User: A tryptophan sits among the helical residues of a site on my target, a bacterial SnoaL-like domain-containing protein. What does a nanobody need to bind there?

Target: MQRSLELCAVIAAWFDSVAYGDSSWVDRHVSRQAGVRLVGTDQDEGLVGEAVLAFLREEVEAMGRVVQVWLSHVEAYQEGDVGWGLAHPTLTLPNGKQFSPRWSAVFHREDGAWKLVQLHASVRIPNEELLGMAITG

Starting nanobody: QVQLQESGGGLVQAGGSLRLSCAASGYTISLRDMGWYRQAPGKEREFVAAIKRGGSTNYADSVKGRFTISRDNAKNTVYLQMNSLKPEDTAVYYCAAITEFLVPAPYWGQGTQVTVSS

Folding the sequences together gives this model.
């Protein structure tokens, strides 16, 4: 597998689109093929198929110029037409509260462009707190 | 632009019922979790009920068995049926659309006042 600077740039551009409310990234970089999946931060199943595109467009347009985004880390690798990456964004809300999810994604190259096929975001919870939540949850 | 408009609040006697509505625009409610929160004077905003995009519901312990959250996807509207109302249910009730993916922060409506007289 090789490092992919191109895919790193695609991932970084996602966070720029979130910061500025430019949903054109969704049209350029989300696959329309069957099997596209978004897994969010909640316990329920995520979104699949065309609902992923609709959801992401609405989220980007809603968050644009409302949140500040700082990207402390991005990495990506590829093997043939499959790529994957990880990012560490920090989002600052208008009230100053910060949120730092873990962000990972799988891409497939389609017609010469990297297209998102799976996206997973999760929250950062220390293991000792998670054990306490399981006891009290 | 996301907008949530609550309606259906008012003054009701203890033991009575109210139905709140939340009409959404800018968000498709069937794609996300929706919820109701409330804020009494001098208190923090607190969770009341949620309906997840898959249809499952969750309630605060203080309202279980009395309140029912539902939605009409065709009208892009969420409802809160409130039965057996108590004076401690008096609050401004807020509809929330939860942005799940990167920022699990709710978009809030303007709120609707519910006042339950003893």
């Amino acid at each position: 597998m090789q490092r992919s600077l191109e895919l790193c740039a695609v991932i970084a551009a996602w966070f720029d689109s979130v910061a500025y409310g430019d949903s054109s990234w969704v049209d350029r970089h989300v696959s329309r093929q069957a099997g596209v999946r978004l897994v969010g931060t909640d316990q329920d199943e995520g979104l699949v198929g065309e609902a992923v595109l609709a959801f992401l467009r609405e989220e980007v347009e809603a968050m644009g110029r409302v949140v500040q985004v700082w990207l402390s880390h991005v990495e990506a690798y590829q093997e043939g037409d499959v790529g994957w990456g990880l990012a560490h964004p920090t989002l600052t809300l208008p009230n100053g509260k910060q949120f730092s999810p873990r962000w990972s994604a799988v891409f497939h190259r389609e017609d010469g462009a990297w297209k998102l096929v799976q996206l997973h975001a999760s929250v950062r919870i220390p293991n000792e707190e998670l054990l306490g939540m399981a006891i009290t949850g | 632009q996301v907008q949530l408009q609550e309606s259906g609040g008012g003054l009701v006697q203890a033991g009575g019922s109210l139905r709140l509505s939340c009409a959404a625009s800018g968000y498709t409610i069937s794609l996300r979790d929706m919820g109701w929160y409330r804020q009494a004077p001098g208190k923090e905003r607190e969770f009341v009920a949620a309906i997840k995009r898959g249809g499952s519901t969750n309630y605060a312990d203080s309202v279980k068995g009395r309140f029912t959250i539902s939605r009409d996807n065709a009208k892009n509207t969420v409802y809160l049926q409130m039965n057996s109302l108590k004076p401690e249910d008096t609050a401004v009730y807020y509809c929330a659309a939860i942005t799940e993916f990167l920022v699990p922060a709710p978009y809030w409506g303007q709120g609707t006042q519910v006042t339950v007289s003893s």

Expert: The structures and outcomes discussed here all come from computation, and none has been checked by experiment. Mutations are always in the nanobody, whose residues are numbered sequentially rather than by an antibody scheme.

User: Does a variant with Y27R in CDR1 and F101M in CDR3 bind better than the starting design?

Expert: No, predicted binding declines sharply. Originally, Y27 lies against target E58, E59 and A62 and hydrogen-bonds to E59, while F101 nestles among hydrophobic target residues including W14, L38, F55 and W103. The variant cannot be placed reliably, so neither mutation can be blamed alone. The starting design remains the running best.

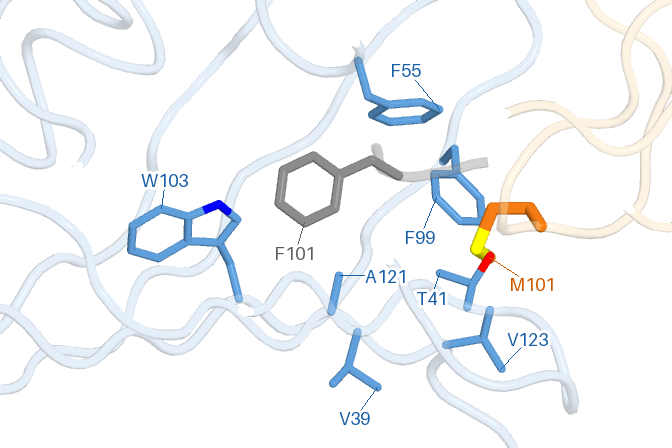
F101M is overlaid on the earlier pose near target F55, W103 and A121, with the old side chain gray, the new one orange and the target blue. These views use one predicted model apiece and draw its polar contacts as dashes; the discussion ignores those that don't recur across predictions.

User: Is L102F, in CDR3, expected to increase affinity?

Expert: No, essentially no change is expected. L102 touches target W14, V18 and M63. Phenylalanine trades V18 for L56 and E59, while the binder's neighbouring F101 loses target W14 and L56. The adjacent rings may compete for the same surface. Leucine stays.

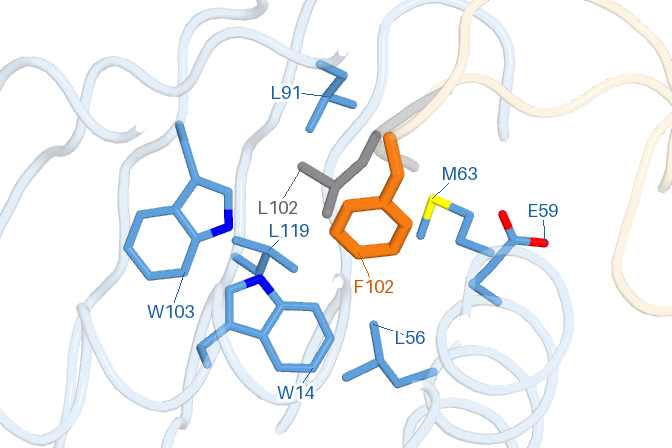
L102F is shown with target W14, L56, E59 and M63.

User: How would you categorise T28N in CDR1: affinity-enhancing, reducing or neutral?

Expert: Strongly affinity-reducing, by prediction. T28 hydrogen-bonds to target E58 through both backbone and side chain. With asparagine, no dependable binding arrangement emerges. Perhaps its longer amide cannot reproduce the geometry of a short hydroxyl side chain.

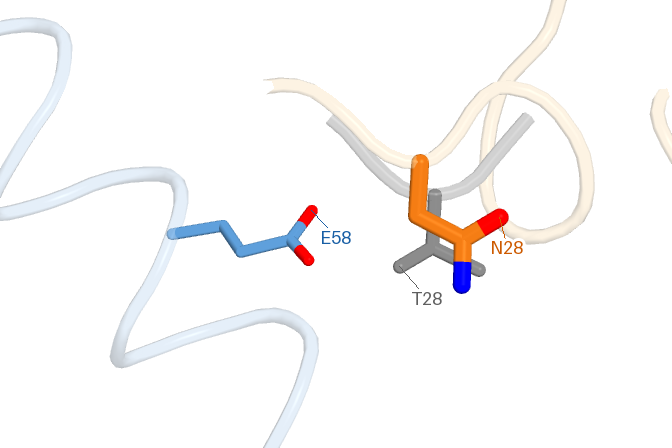
T28N is shown beside target E58.

User: Compared with the running best, does Y107W in CDR3 improve binding?

Expert: Yes, modelled binding improves. Y107 rests on target A62 and hydrogen-bonds to its backbone. Tryptophan gives up that bond but reaches target V66 as well as A62, suggesting that broader nonpolar contact is worth more here. This variant becomes the running best.

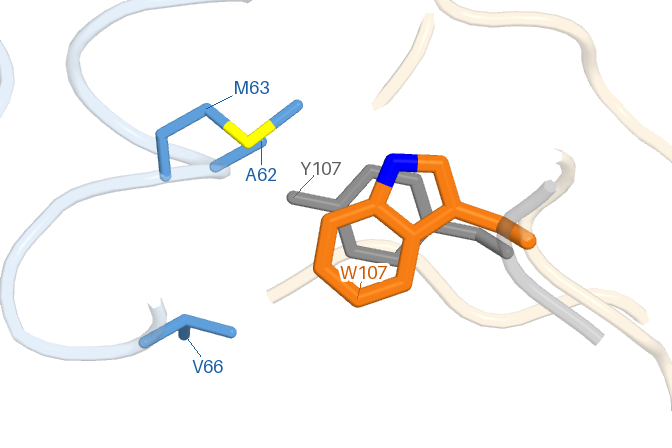
Y107W is shown with target A62, M63 and V66.

User: Should Y27M be expected to raise affinity?

Expert: No, a decrease is expected. Methionine only grazes target E58, losing tyrosine's packing along the helix and its hydrogen bond to target E59. A flexible hydrophobic chain seems a poor substitute for a ring bearing a hydroxyl.

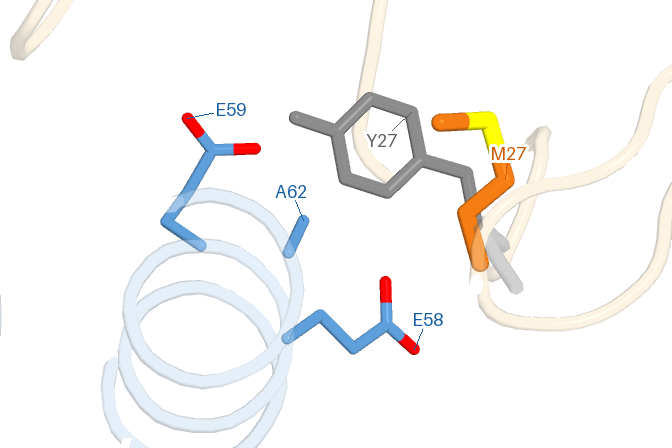
Y27M is shown with target E58, E59 and A62.

User: Which category fits Y27N with D33N, both in CDR1?

Expert: Strongly affinity-reducing in the model. D33 sits near target D42, so neutralising it could in principle ease repulsion, but the variant also removes the Y27 ring. It has no trustworthy pose, and the effect of D33N alone remains unknown.

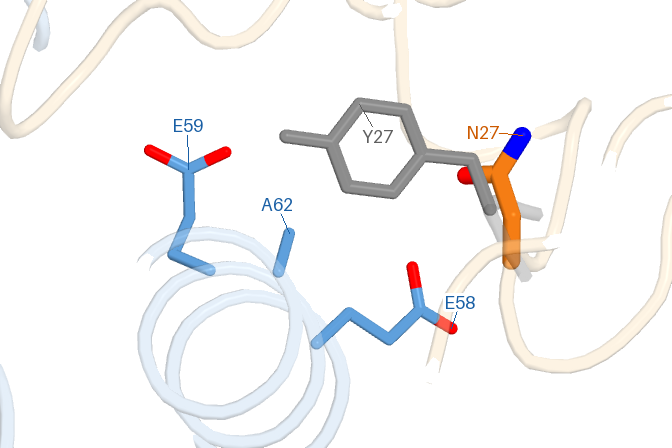
Y27N is shown with target E58, E59 and A62.

User: Does combining E100D, F101L and L102F in CDR3 improve on the running best?

Expert: Yes, predicted binding improves. E100 hydrogen-bonds to the backbone of target D42, whereas the shorter D100 lies against target G40 and bonds through its backbone to T41, despite the like charge of D44 nearby. L101 contacts target W14, F55, L56 and E59, where F101 in the running best touches L38 and F55. F102 keeps leucine's contacts with target W14 and V18 and adds F15, L91 and P101.

Elsewhere, binder R53 gains a salt bridge to target D44, and binder T99 a hydrogen bond to target E59. Since L102F alone is neutral in the starting design, a smaller neighbour may make room for its ring, though no mutation is isolated here. All three carry forward.

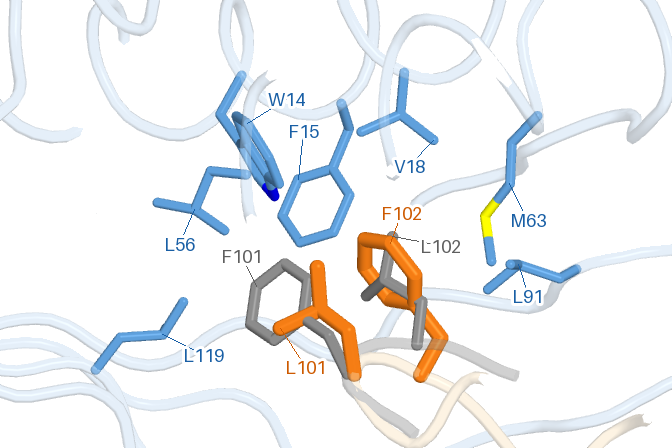
F101L and L102F are shown with target W14, F15, V18, L56 and L91.

User: Is an increase in affinity expected from P104S in CDR3?

Expert: No, a decrease is expected. Proline touches target V123, while serine finds no lasting partner. Binder D100 also loses its backbone-to-backbone bond with target T41, so the mutation may unsettle the surrounding loop, which proline's ring would help stiffen.

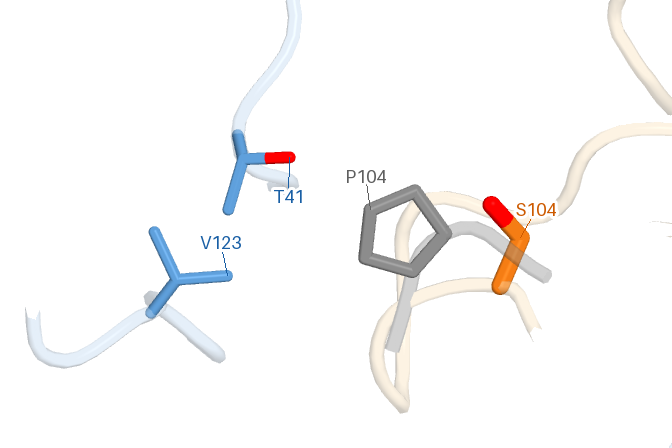
P104S is shown with target T41 and V123.

User: How would you classify T28S in CDR1 with F102P in CDR3?

Expert: Affinity-reducing, as computed. Serine preserves the hydrogen bonds to target E58. Proline touches target P101 and A121 but abandons W14, F15, V18 and L91. That lost packing is the likelier cause, although the mutations are not separated.

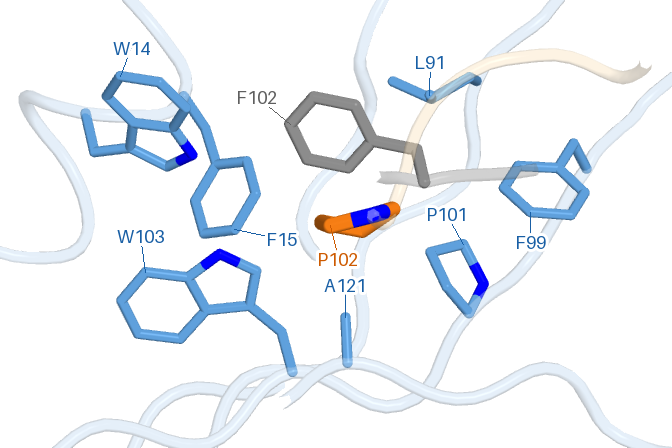
F102P is shown with target W14, F15, L91, P101 and A121.

User: Does the CDR3 variant with V103G and A105F bind better than the running best?

Expert: Yes, binding is predicted to improve. V103 touches target F99, and A105 has no stable contact. Afterwards, G103 merely brushes the target, while F105 covers target F99 and L93. Binder F102 also gains target W103. The new ring appears to take over and extend valine's hydrophobic role, perhaps helped by glycine's flexibility. Both mutations join the running best.

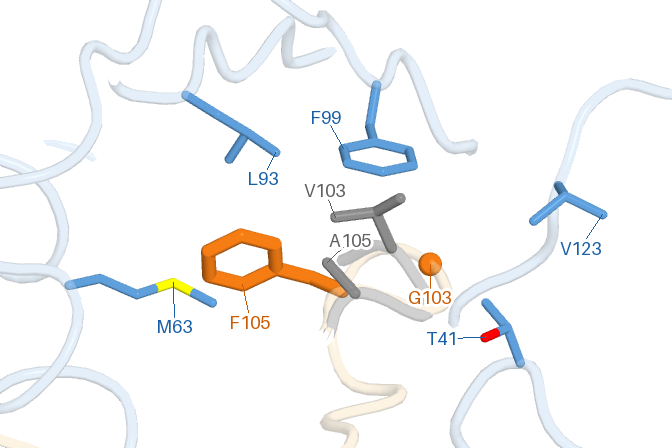
V103G and A105F are shown with target T41, L93, F99 and V123.

User: Are L31M and D33E, in CDR1, expected to increase affinity?

Expert: No, a decrease is expected. M31 keeps leucine's contacts with target A54 and F55 and adds E58, while E33 still holds a negative charge near target D42. Binder D100 loses backbone hydrogen bonds to target T41, which may matter, but the local contacts do not explain the decline.

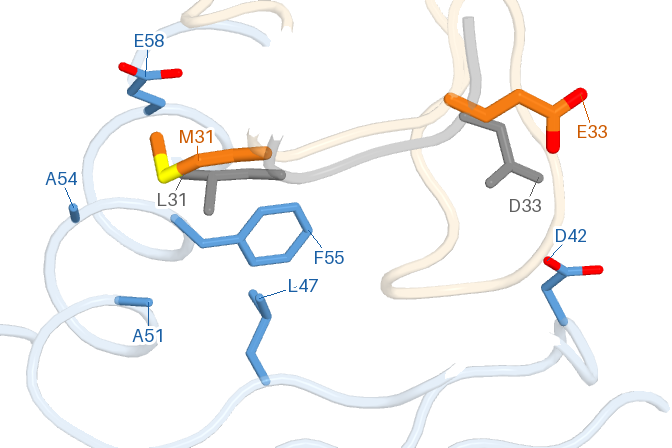
L31M and D33E are shown with target D42, A54, F55 and E58.

User: Categorise R53Y in CDR2 together with T99Y and P104G in CDR3.

Expert: Strongly affinity-reducing, by prediction. Y53 lies against target G46 and L47 but loses arginine's salt bridge to D44. Y99 swaps a hydrogen bond to target E59 for contact with F55, and G104 loses proline's faint contacts. Binder D100 also loses bonds to target T41. The added aromatic packing apparently cannot offset the lost polar interactions and a possibly looser loop.

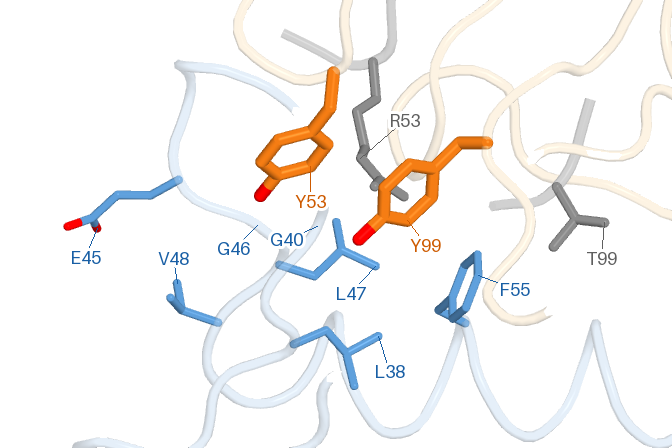
R53Y and T99Y are shown with target G46, L47 and F55.

User: Against the running best, do L101D and F102Y in CDR3 improve binding?

Expert: No, computed binding falls steeply. L101 and F102 occupy the hydrophobic pocket around target W14, and the variant has no reliable placement. Burying a carboxylate or hydroxyl without a partner is costly, which plausibly explains the result, though each mutation's share is unknown.

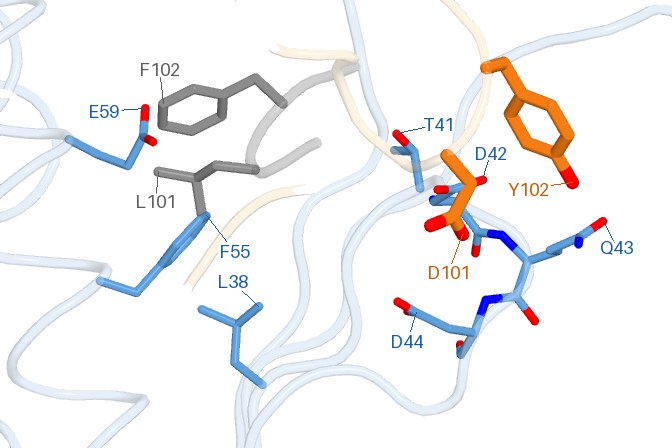
L101D and F102Y are overlaid on the earlier pose near target L38, T41, D42, F55 and E59.

User: Would you expect Y27S, in CDR1, to increase affinity?

Expert: No, a large decrease is expected. Serine hydrogen-bonds to target E58 but loses tyrosine's packing and its bond to E59. Binder L31 and R32 also lose contact with target F55. A hydroxyl alone seems insufficient, and the ring may help seat the whole loop.

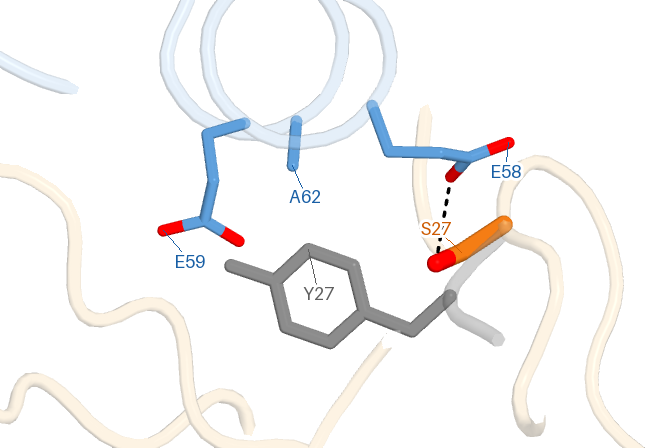
Y27S is shown with target E58, E59 and A62.

User: Where does Y27E in CDR1, with D100Y and L101R in CDR3, fall: enhancing, reducing or neutral?

Expert: Strongly affinity-reducing in the model, with no credible complex to inspect. Judging from the old contacts, E27 would face the acidic target E58 and E59, Y100 could crowd the target loop at T41, and R101 would bring charge into a largely hydrophobic pocket. Any of these might contribute.

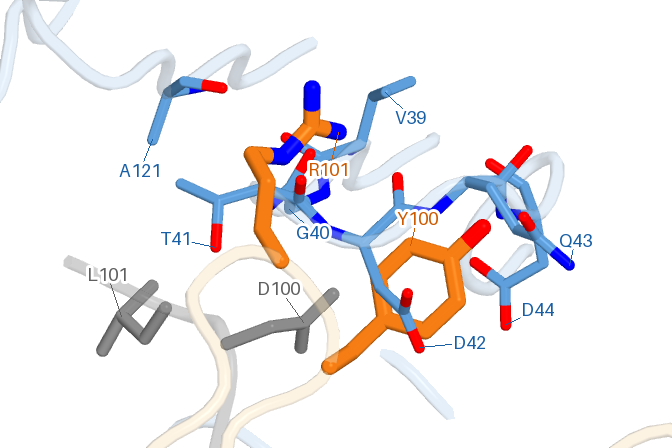
D100Y and L101R are overlaid on the earlier pose near target G40, T41, D42 and D44.

User: Does binding improve with G26D and L31E in CDR1 plus T99F in CDR3?

Expert: No, predicted binding is far weaker. In the running best, G26 skims target E58, L31 rests on target A54 and F55, and T99 hydrogen-bonds to target E59. The variant's position is too uncertain to assign contacts, but extra acids beside an acidic helix and the loss of threonine's hydroxyl are plausible liabilities.

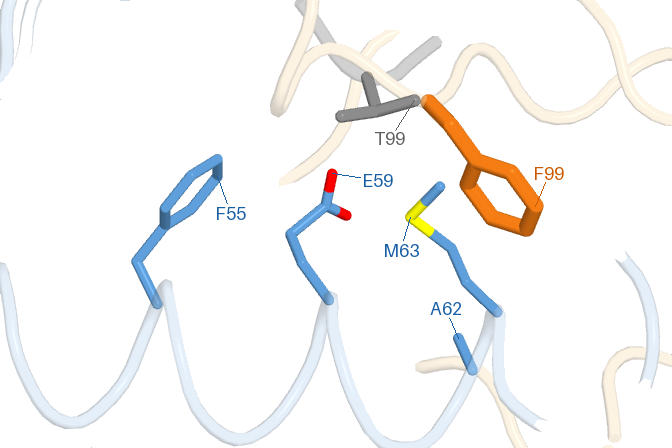
T99F is shown with target F55, E59, A62 and M63.

User: Which design is best overall, and what does this target want?

Expert: The best carries E100D, F101L, L102F, V103G, A105F and Y107W. It is predicted to bind far better than the start, with a confidently modelled interface.

Final nanobody: QVQLQESGGGLVQAGGSLRLSCAASGYTISLRDMGWYRQAPGKEREFVAAIKRGGSTNYADSVKGRFTISRDNAKNTVYLQMNSLKPEDTAVYYCAAITDLFGPFPWWGQGTQVTVSS

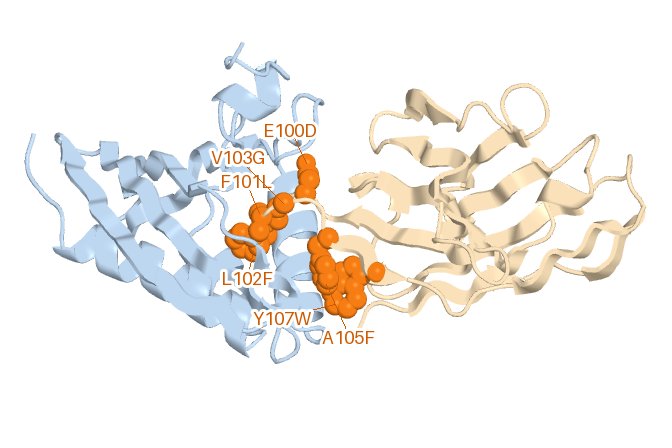
The final complex shows the target in pale blue and the nanobody in pale orange, with side chains that differ from the start as orange spheres.

The predictions favor hydrophobic CDR3 side chains that fit together: leucine at 101 and phenylalanine at 102 around target W14, phenylalanine at 105 on target L93 and F99 (paired with glycine at binder position 103), and tryptophan at 107 over target A62 and V66.

Around that core, they favor partners for the target's acidic rim. Binder Y27, T28, R32 and T99 engage target E58 and E59, with binder L31 covering target A54 and F55 alongside. Binder K52 and R53 form salt bridges to target D42 and D44, and binder D100 hydrogen-bonds along the target loop at T41.

They disfavor replacing the binder's Y27, putting asparagine at 28, or exchanging P104 for serine. With less certainty, because those mutations come in combinations, they also argue against charge at 101, proline at 102, aromatics at 99 and extra acids in CDR1.